Designing a nanobody against a cupin from Aneurinibacillus

How can a binder cover a hydrophobic patch while satisfying the charges around it? That was the problem posed by a site, made mostly of strands, on a cupin domain-containing protein from Aneurinibacillus. Its leucine and isoleucine side chains lay among glutamates, a lysine and an arginine, whose charges are costly to bury without a partner. All structures and binding outcomes here came from a structure prediction model, and none was measured in an experiment.

Target sequence: MQVVKLKNLIEEKQIARAKVLSFDKGDIVNLQVKTGEKIARHQTPCDAVVTVVSGEVLFSAGEEAVRLTPGMLIHLKPHEDHELLAIEDASLLVMKIGENRNCGHHG

Starting nanobody (VHH): DVQLQASGGGSVQAGGSLRLSCVASQNGIFAWAAGWYRQVPGSQRERVALIVLEIIRYAGSVEGRFTISRDNAKNSIYLQMNNLKPEDSAVYYCFAYYGDDYWGQGTQVTVSS

Here is the predicted structure of the unmutated complex.
């Protein structure tokens, strides 16, 4: 059993990433983004699930965009382009699903 | 290239009103996030009003006095500014986020006592 308490990582940074859990079938990254900051369009090689712990983001993939707030999840297929804009200071969990060597992209 | 053209600035007495307009050169530019920022020389640009999809947000200092709207048929957004105060004096920039950032050239608003 692994227990992790998330920390505030953006007191002095605009954008922060921390790998908070790692196991054979996946990685979990805590992504924290200050209001107005963006994560540019990119993709990952494995399935990913993104959920908002706190705050709000505009999350977009392809031609679609959605507001993500706490209690919402979005699934991304492998190599699906995506980007986000922080509407409020946001903390997200990015759950990369698959064996670590297949999901070795850090971003 | 996408261009945003802001207009409607000017000088007004405190308590007065102005309506800012911003026109995009292409369709759909205001579909994701669109809004107005303002900047006083020597300070950072600050968010005034933002439409995110269908949700509207205002800075606390302008809430109740300013109204943002969007007209997709005219590729335009607007800012109705009522009960203006000297503190509202700034260059106002329209903004869009649709894959990339797009900024207007700015329009000056000056509110005198």
């Amino acid at each position: 059993m692994q227990v992790v308490k998330l920390k505030n990582l953006i007191e002095e940074k605009q954008i922060a990433r921390a790998k908070v859990l790692s196991f054979d079938k996946g990685d979990i990254v805590n992504l924290q983004v200050k209001t107005g900051e963006k994560i540019a369009r990119h993709q990952t090689p494995c399935d990913a699930v993104v959920t908002v712990v706190s705050g709000e983001v505009l999350f977009s993939a392809g031609e679609e965009a959605v507001r993500l707030t706490p209690g919402m999840l979005i699934h991304l297929k492998p190599h699906e382009d995506h980007e986000l804009l922080a509407i409020e200071d946001a903390s997200l969990l990015v759950m990369k699903i698959g064996e670590n060597r297949n999901c070795g992209h850090h971003g | 290239d996408v261009q945003l053209q802001a207009s409607g600035g000017g000088s007004v007495q405190a308590g007065g009103s102005l309506r800012l307009s911003c026109v995009a050169s292409q369709n759909g530019i205001f579909a994701w996030a669109a809004g107005w920022y303002r900047q006083v020389p020597g300070s950072q640009r600050e968010r005034v009003a933002l439409i995110v999809l269908e949700i509207i947000r205002y800075a606390g200092s302008v809430e109740g006095r300013f109204t943002i709207s969007r007209d997709n048929a005219k590729n335009s957004i607007y800012l109705q500014m009522n009960n203006l105060k000297p503190e509202d004096s700034a260059v106002y920039y329209c903004f869009a986020y649709y894959g990339d950032d797009y900024w207007g050239q700015g329009t000056q608003v000056t509110v005198s006592s």

Residues are numbered sequentially along each chain, not by an antibody convention. On the target, Leu58, Leu85 and Ile87 supplied nonpolar surface, while Lys38, Arg67 and glutamates 56, 63, 83 and 88 supplied charge. Each candidate was made by changing the nanobody's parent sequence, meaning the best design up to that point.

1. Arg57Ala, in CDR2, made predicted binding far weaker. The arginine had formed salt bridges with target Glu56 and Glu88 and rested against Ile87, despite the like charge of target Arg67 nearby. With alanine, the complex could not be modelled reliably, suggesting that those attractions had outweighed the repulsion.

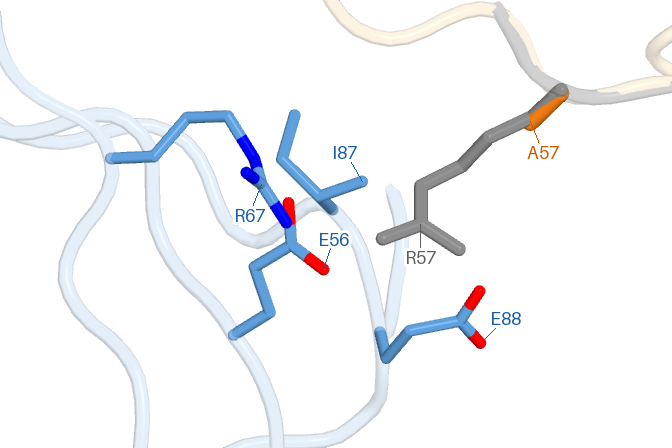
Arg57Ala laid onto the parent's pose, with the old side chain gray, the new one orange, and target Glu56, Arg67, Ile87 and Glu88 blue. Here and below, any dashes link polar atoms that lie close in one sampled model; some don't hold up in repeat predictions, and the text doesn't count them.

2. Ala33Trp, in CDR1, gave a much poorer predicted binder. Alanine had only grazed target Leu58 and Leu85, and the candidate had no dependable placement. There was probably too little room for an indole ring.

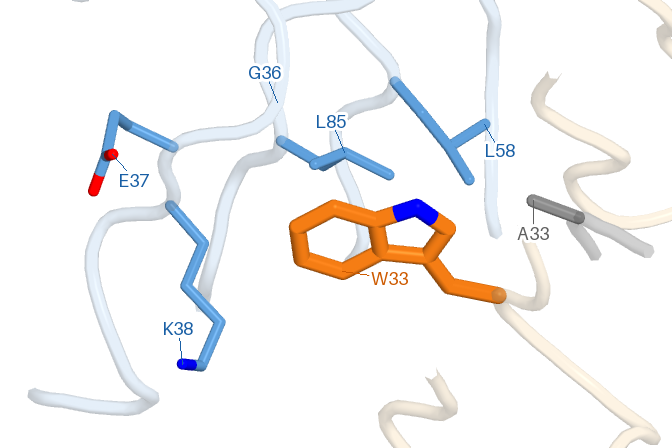
Ala33Trp with target Lys38, Leu58 and Leu85.

3. With Trp32Leu, also in CDR1, the modelled interface deteriorated sharply. Tryptophan had lain across target Ser60, Glu63 and Ala65, and without it the binding arrangement was uncertain. Leucine is hydrophobic too, so the breadth of the ring may have mattered.

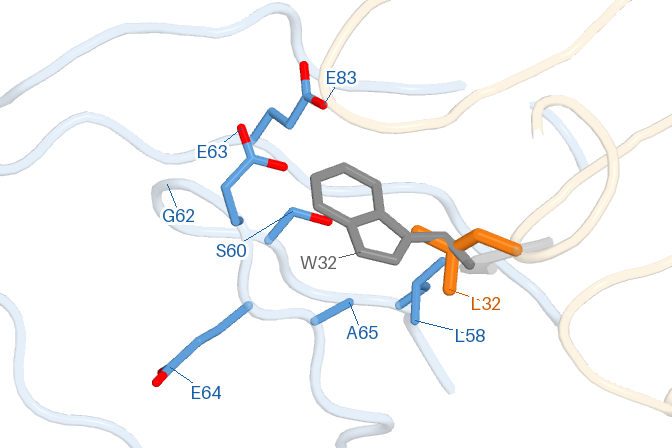
Trp32Leu with target Ser60, Glu63 and Ala65.

4. Leu53Tyr, in CDR2, left predicted binding about the same. Leucine had touched target Leu58, Ala65 and Val66; tyrosine met Leu58 and Arg67 and hydrogen-bonded to the Ala65 backbone. Among other shifts, binder Tyr37 gained a hydrogen bond to the target's Gly36 backbone, while binder Arg47 lost its own to the Ile87 backbone. Gains and losses apparently balanced, and the change was not kept.

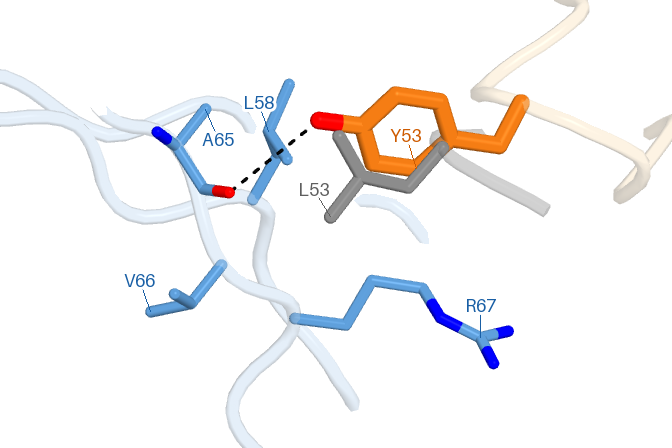
Leu53Tyr with target Leu58, Ala65, Val66 and Arg67.

5. Asp101Gln, in CDR3, made little difference to predicted binding. Aspartate's packing and salt bridge with target Lys38 gave way to a hydrogen bond with the Gly36 backbone. The backbone of binder Gly99 now bonded to Lys38, and binder Arg47 paired with target Glu88, which may have compensated. The starting design remained the parent sequence.

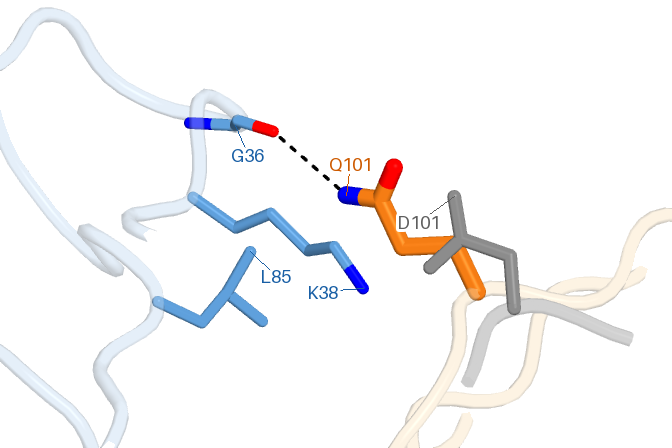
Asp101Gln with target Gly36, Lys38 and Leu85.

6. Leu50Ala and Ile55Thr, both in CDR2, were together predicted to diminish binding greatly. Leu50 had brushed target Ile87, and Ile55 had leaned on target Arg67. No reliable complex emerged, perhaps because nonpolar surface was lost, but neither change could be blamed separately.

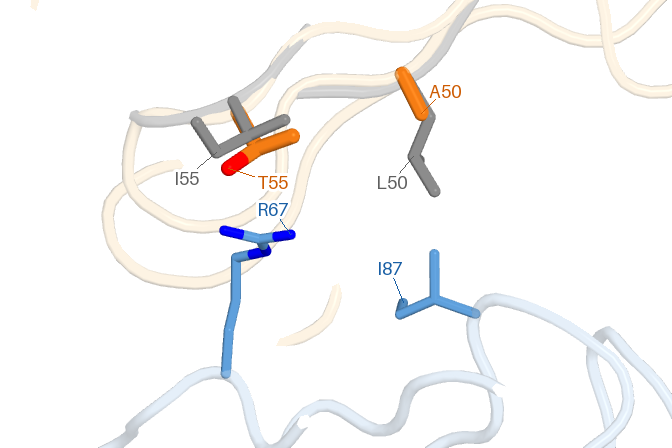
Leu50Ala and Ile55Thr laid onto the parent's pose, with target Arg67 and Ile87.

7. Trp32Glu with the CDR3 change Gly99Tyr produced a far poorer predicted binder, whose position was unresolved. Glycine had scarcely reached target Glu83. Glutamate removed the ring that had covered target Glu63 and put a like charge in its place, a plausible penalty, although tyrosine may also have contributed.

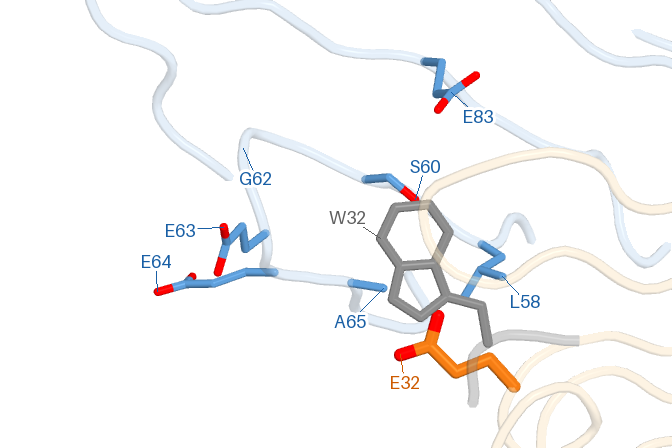
Trp32Glu with target Ser60, Glu63, Ala65 and Glu83.

8. Ile55Val with Asp101Gln made predicted binding stronger, and this candidate became the parent sequence. Valine lay against target Arg67, as isoleucine had. Glutamine again traded the Lys38 salt bridge for a hydrogen bond to the target's Gly36 backbone, while the binder's Gly99 backbone engaged Lys38. Since Asp101Gln alone had been neutral, the comparison pointed to valine, either by itself or in concert with glutamine. The contacts did not reveal why.

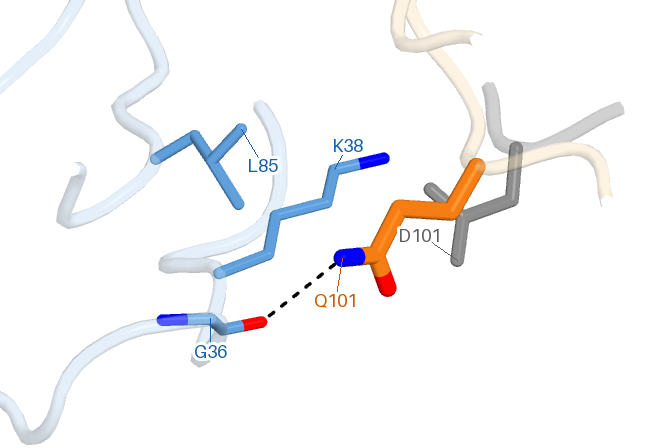
Asp101Gln with target Gly36, Lys38 and Leu85.

9. Leu53Pro made the modelled interface deteriorate severely. Leucine had covered target Leu58, Ala65 and Val66, whereas the proline candidate could not be placed with confidence. Proline restricts the backbone and lacks an amide hydrogen, so it may have distorted CDR2 as well as shortening its reach.

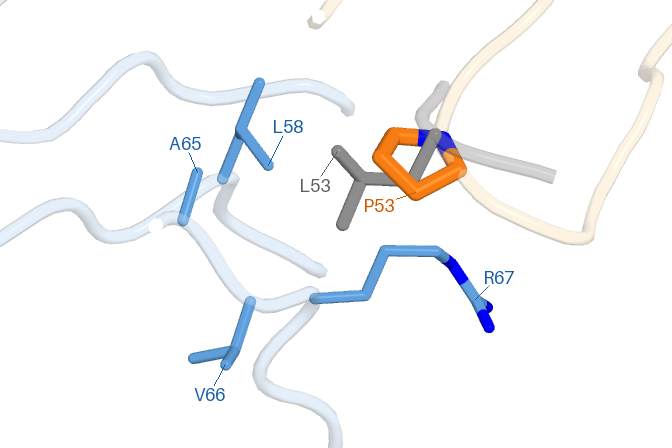
Leu53Pro laid onto the parent's pose, with target Leu58, Ala65 and Val66.

10. After Val52Phe and Leu53Gln, predicted binding was much weaker, with no trustworthy arrangement. Both original CDR2 residues had contacted target Leu58, and valine also touched Arg67 and Ile87. Crowding by phenylalanine, a polar amide on nonpolar surface, or both could have been responsible.

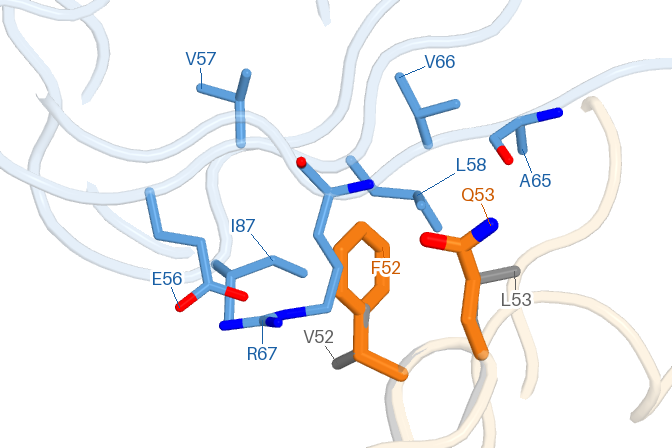
Val52Phe and Leu53Gln laid onto the parent's pose, with target Leu58, Ala65, Arg67 and Ile87.

11. Gly99Lys gave a poorer predicted binder. Lysine formed a salt bridge with target Glu63, replacing glycine's backbone hydrogen bond to Lys38. Ordering and partly desolvating a long, flexible, charged side chain may have cost more than the ion pair returned.

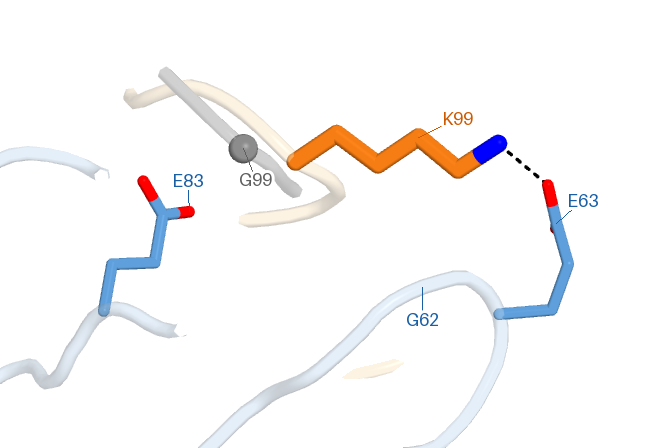
Gly99Lys with target Gly62, Glu63 and Glu83.

12. Leu53Phe with Asp100Asn, in CDR3, was predicted to diminish binding sharply, and the new contacts could not be established. Phenylalanine replaced the leucine lying on target Leu58, while asparagine removed the charge that had paired with target Lys38. The earlier tolerance of tyrosine at position 53 made the lost salt bridge the likelier cause, though it was not tested alone.

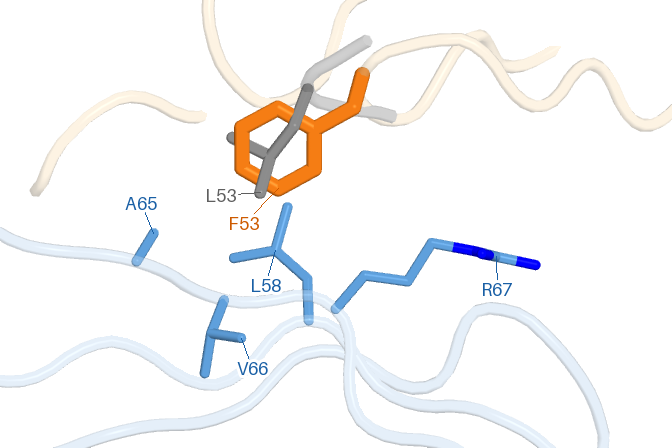
Leu53Phe with target Leu58, Ala65, Val66 and Arg67.

13. Combining Trp32Glu and Gly99Lys left predicted binding far weaker and the complex ill defined. In the parent sequence, tryptophan covered target Leu58, Ser60 and Ala65, and glycine's backbone bonded to Lys38. Lysine alone had done less harm, suggesting that exchanging the ring for an acid added to the damage.

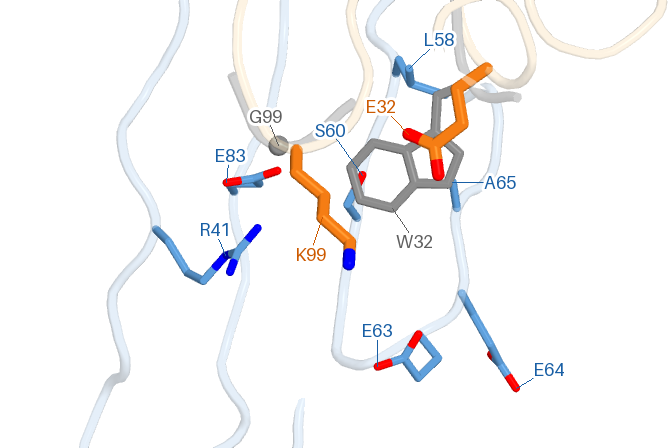
Trp32Glu and Gly99Lys with target Leu58, Ser60, Glu63 and Ala65.

14. The candidate carrying Arg57Phe and Tyr97Gln was a much poorer predicted binder, without a credible placement. Phenylalanine could not supply arginine's salt bridges to target Glu56 and Glu88. Tyr97, in CDR3, had rested on target Lys38, Leu58 and Leu85 and hydrogen-bonded to Glu83. Either loss might have sufficed.

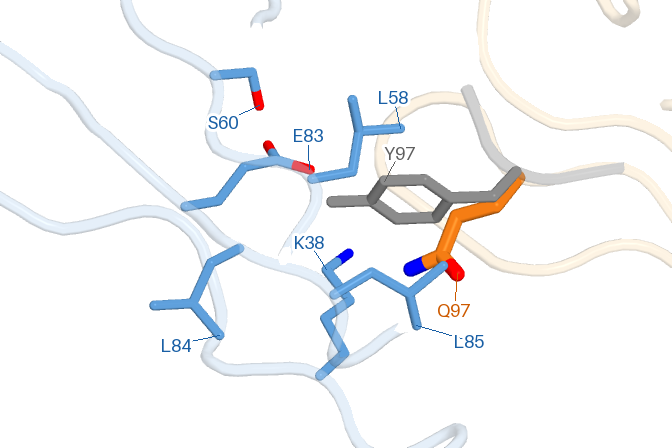
Tyr97Gln laid onto the parent's pose, with target Lys38, Leu58, Glu83 and Leu85.

15. With Ala33Trp and Tyr97Phe, the modelled interface deteriorated drastically and its geometry became uncertain. Phenylalanine lacked the hydroxyl that had bonded to target Glu83. However, replacing the alanine beside target Leu58 with tryptophan had already been very damaging alone, so this candidate said little about the hydroxyl's worth.

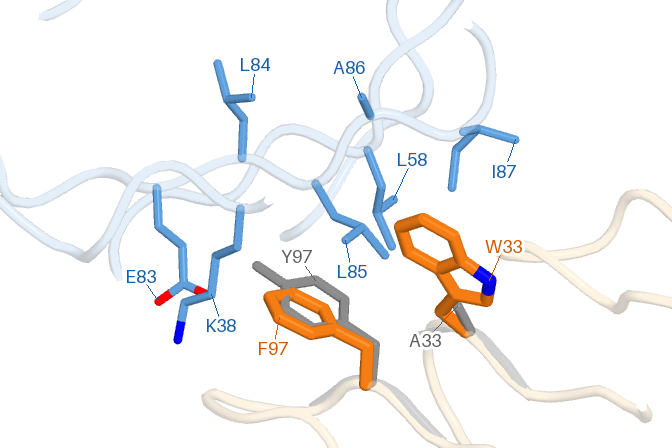
Ala33Trp and Tyr97Phe laid onto the parent's pose, with target Leu58, Glu83 and Leu85.

16. Gly99His was predicted to boost binding and was carried into the parent sequence. Histidine gave up glycine's backbone bond to target Lys38 but hydrogen-bonded to Glu63 and Glu83. Binder Trp32 also gained contact with target Glu63, and binder Gln101 with Lys38. The compact imidazole may have suited this spot better than lysine because it linked the acids with less flexibility to surrender.

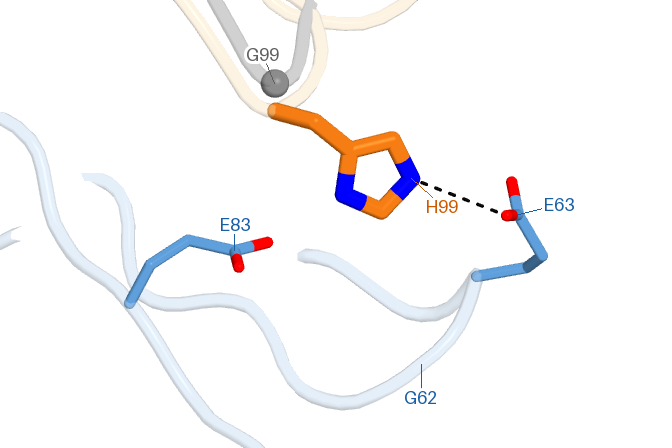
Gly99His with target Gly62, Glu63 and Glu83.

17. Val52Gly made predicted binding far weaker. Valine had nestled against target Leu58, Arg67 and Ile87, and no reliable complex was found without it. Glycine probably left a gap over the hydrophobic patch and may have loosened the loop.

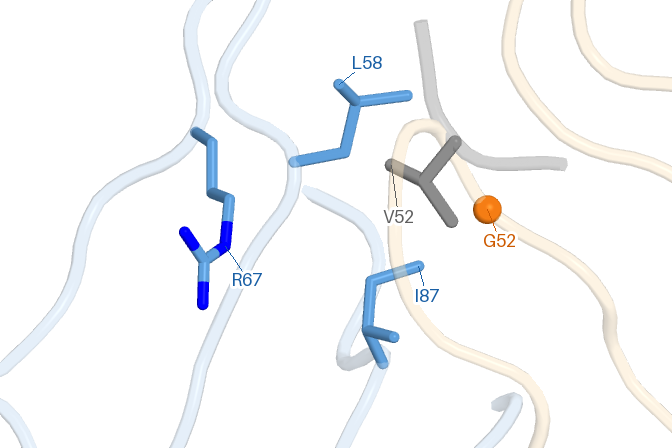
Val52Gly with target Leu58, Arg67 and Ile87.

The best design was candidate 16, carrying Ile55Val, Gly99His and Asp101Gln. It was a far better predicted binder than the starting nanobody, although its interface was modelled with only moderate confidence.

Final sequence: DVQLQASGGGSVQAGGSLRLSCVASQNGIFAWAAGWYRQVPGSQRERVALIVLEVIRYAGSVEGRFTISRDNAKNSIYLQMNNLKPEDSAVYYCFAYYHDQYWGQGTQVTVSS

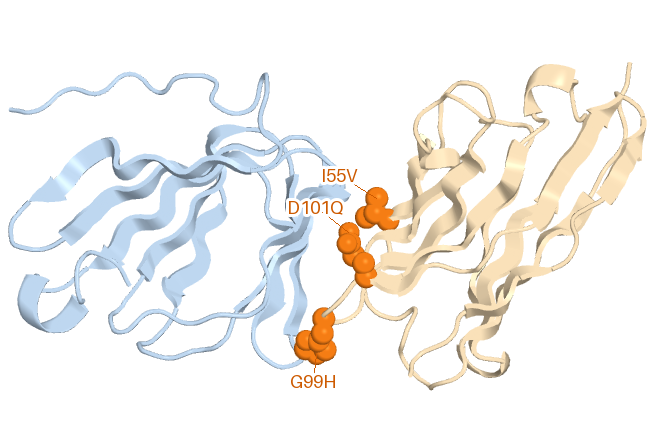
The final complex, with the target pale blue, the binder pale orange, and the side chains from Ile55Val, Gly99His and Asp101Gln as orange spheres.

Over and around target Leu58, the predictions favored nonpolar cover from the binder: a broad tryptophan at 32, valine at 52 and leucine at 53, where tyrosine was also tolerated. Tyr97 extended that cover and Val55 lay against target Arg67, though neither position was changed alone.

Around the patch, they favored matched polar partners. Arginine at 57 paired with target Glu56, histidine at 99 linked Glu63 and Glu83, aspartate at 100 met Lys38, and glutamine at 101 reached the Gly36 backbone. The binder's framework Arg47 and CDR3 Tyr98, both untested, engaged target Glu88 and Glu63 respectively.

The predictions argued against great bulk at 33, leucine or an acid at 32, stripping the side chain from 52 or 57, proline at 53, and lysine at 99, even though that lysine formed a salt bridge.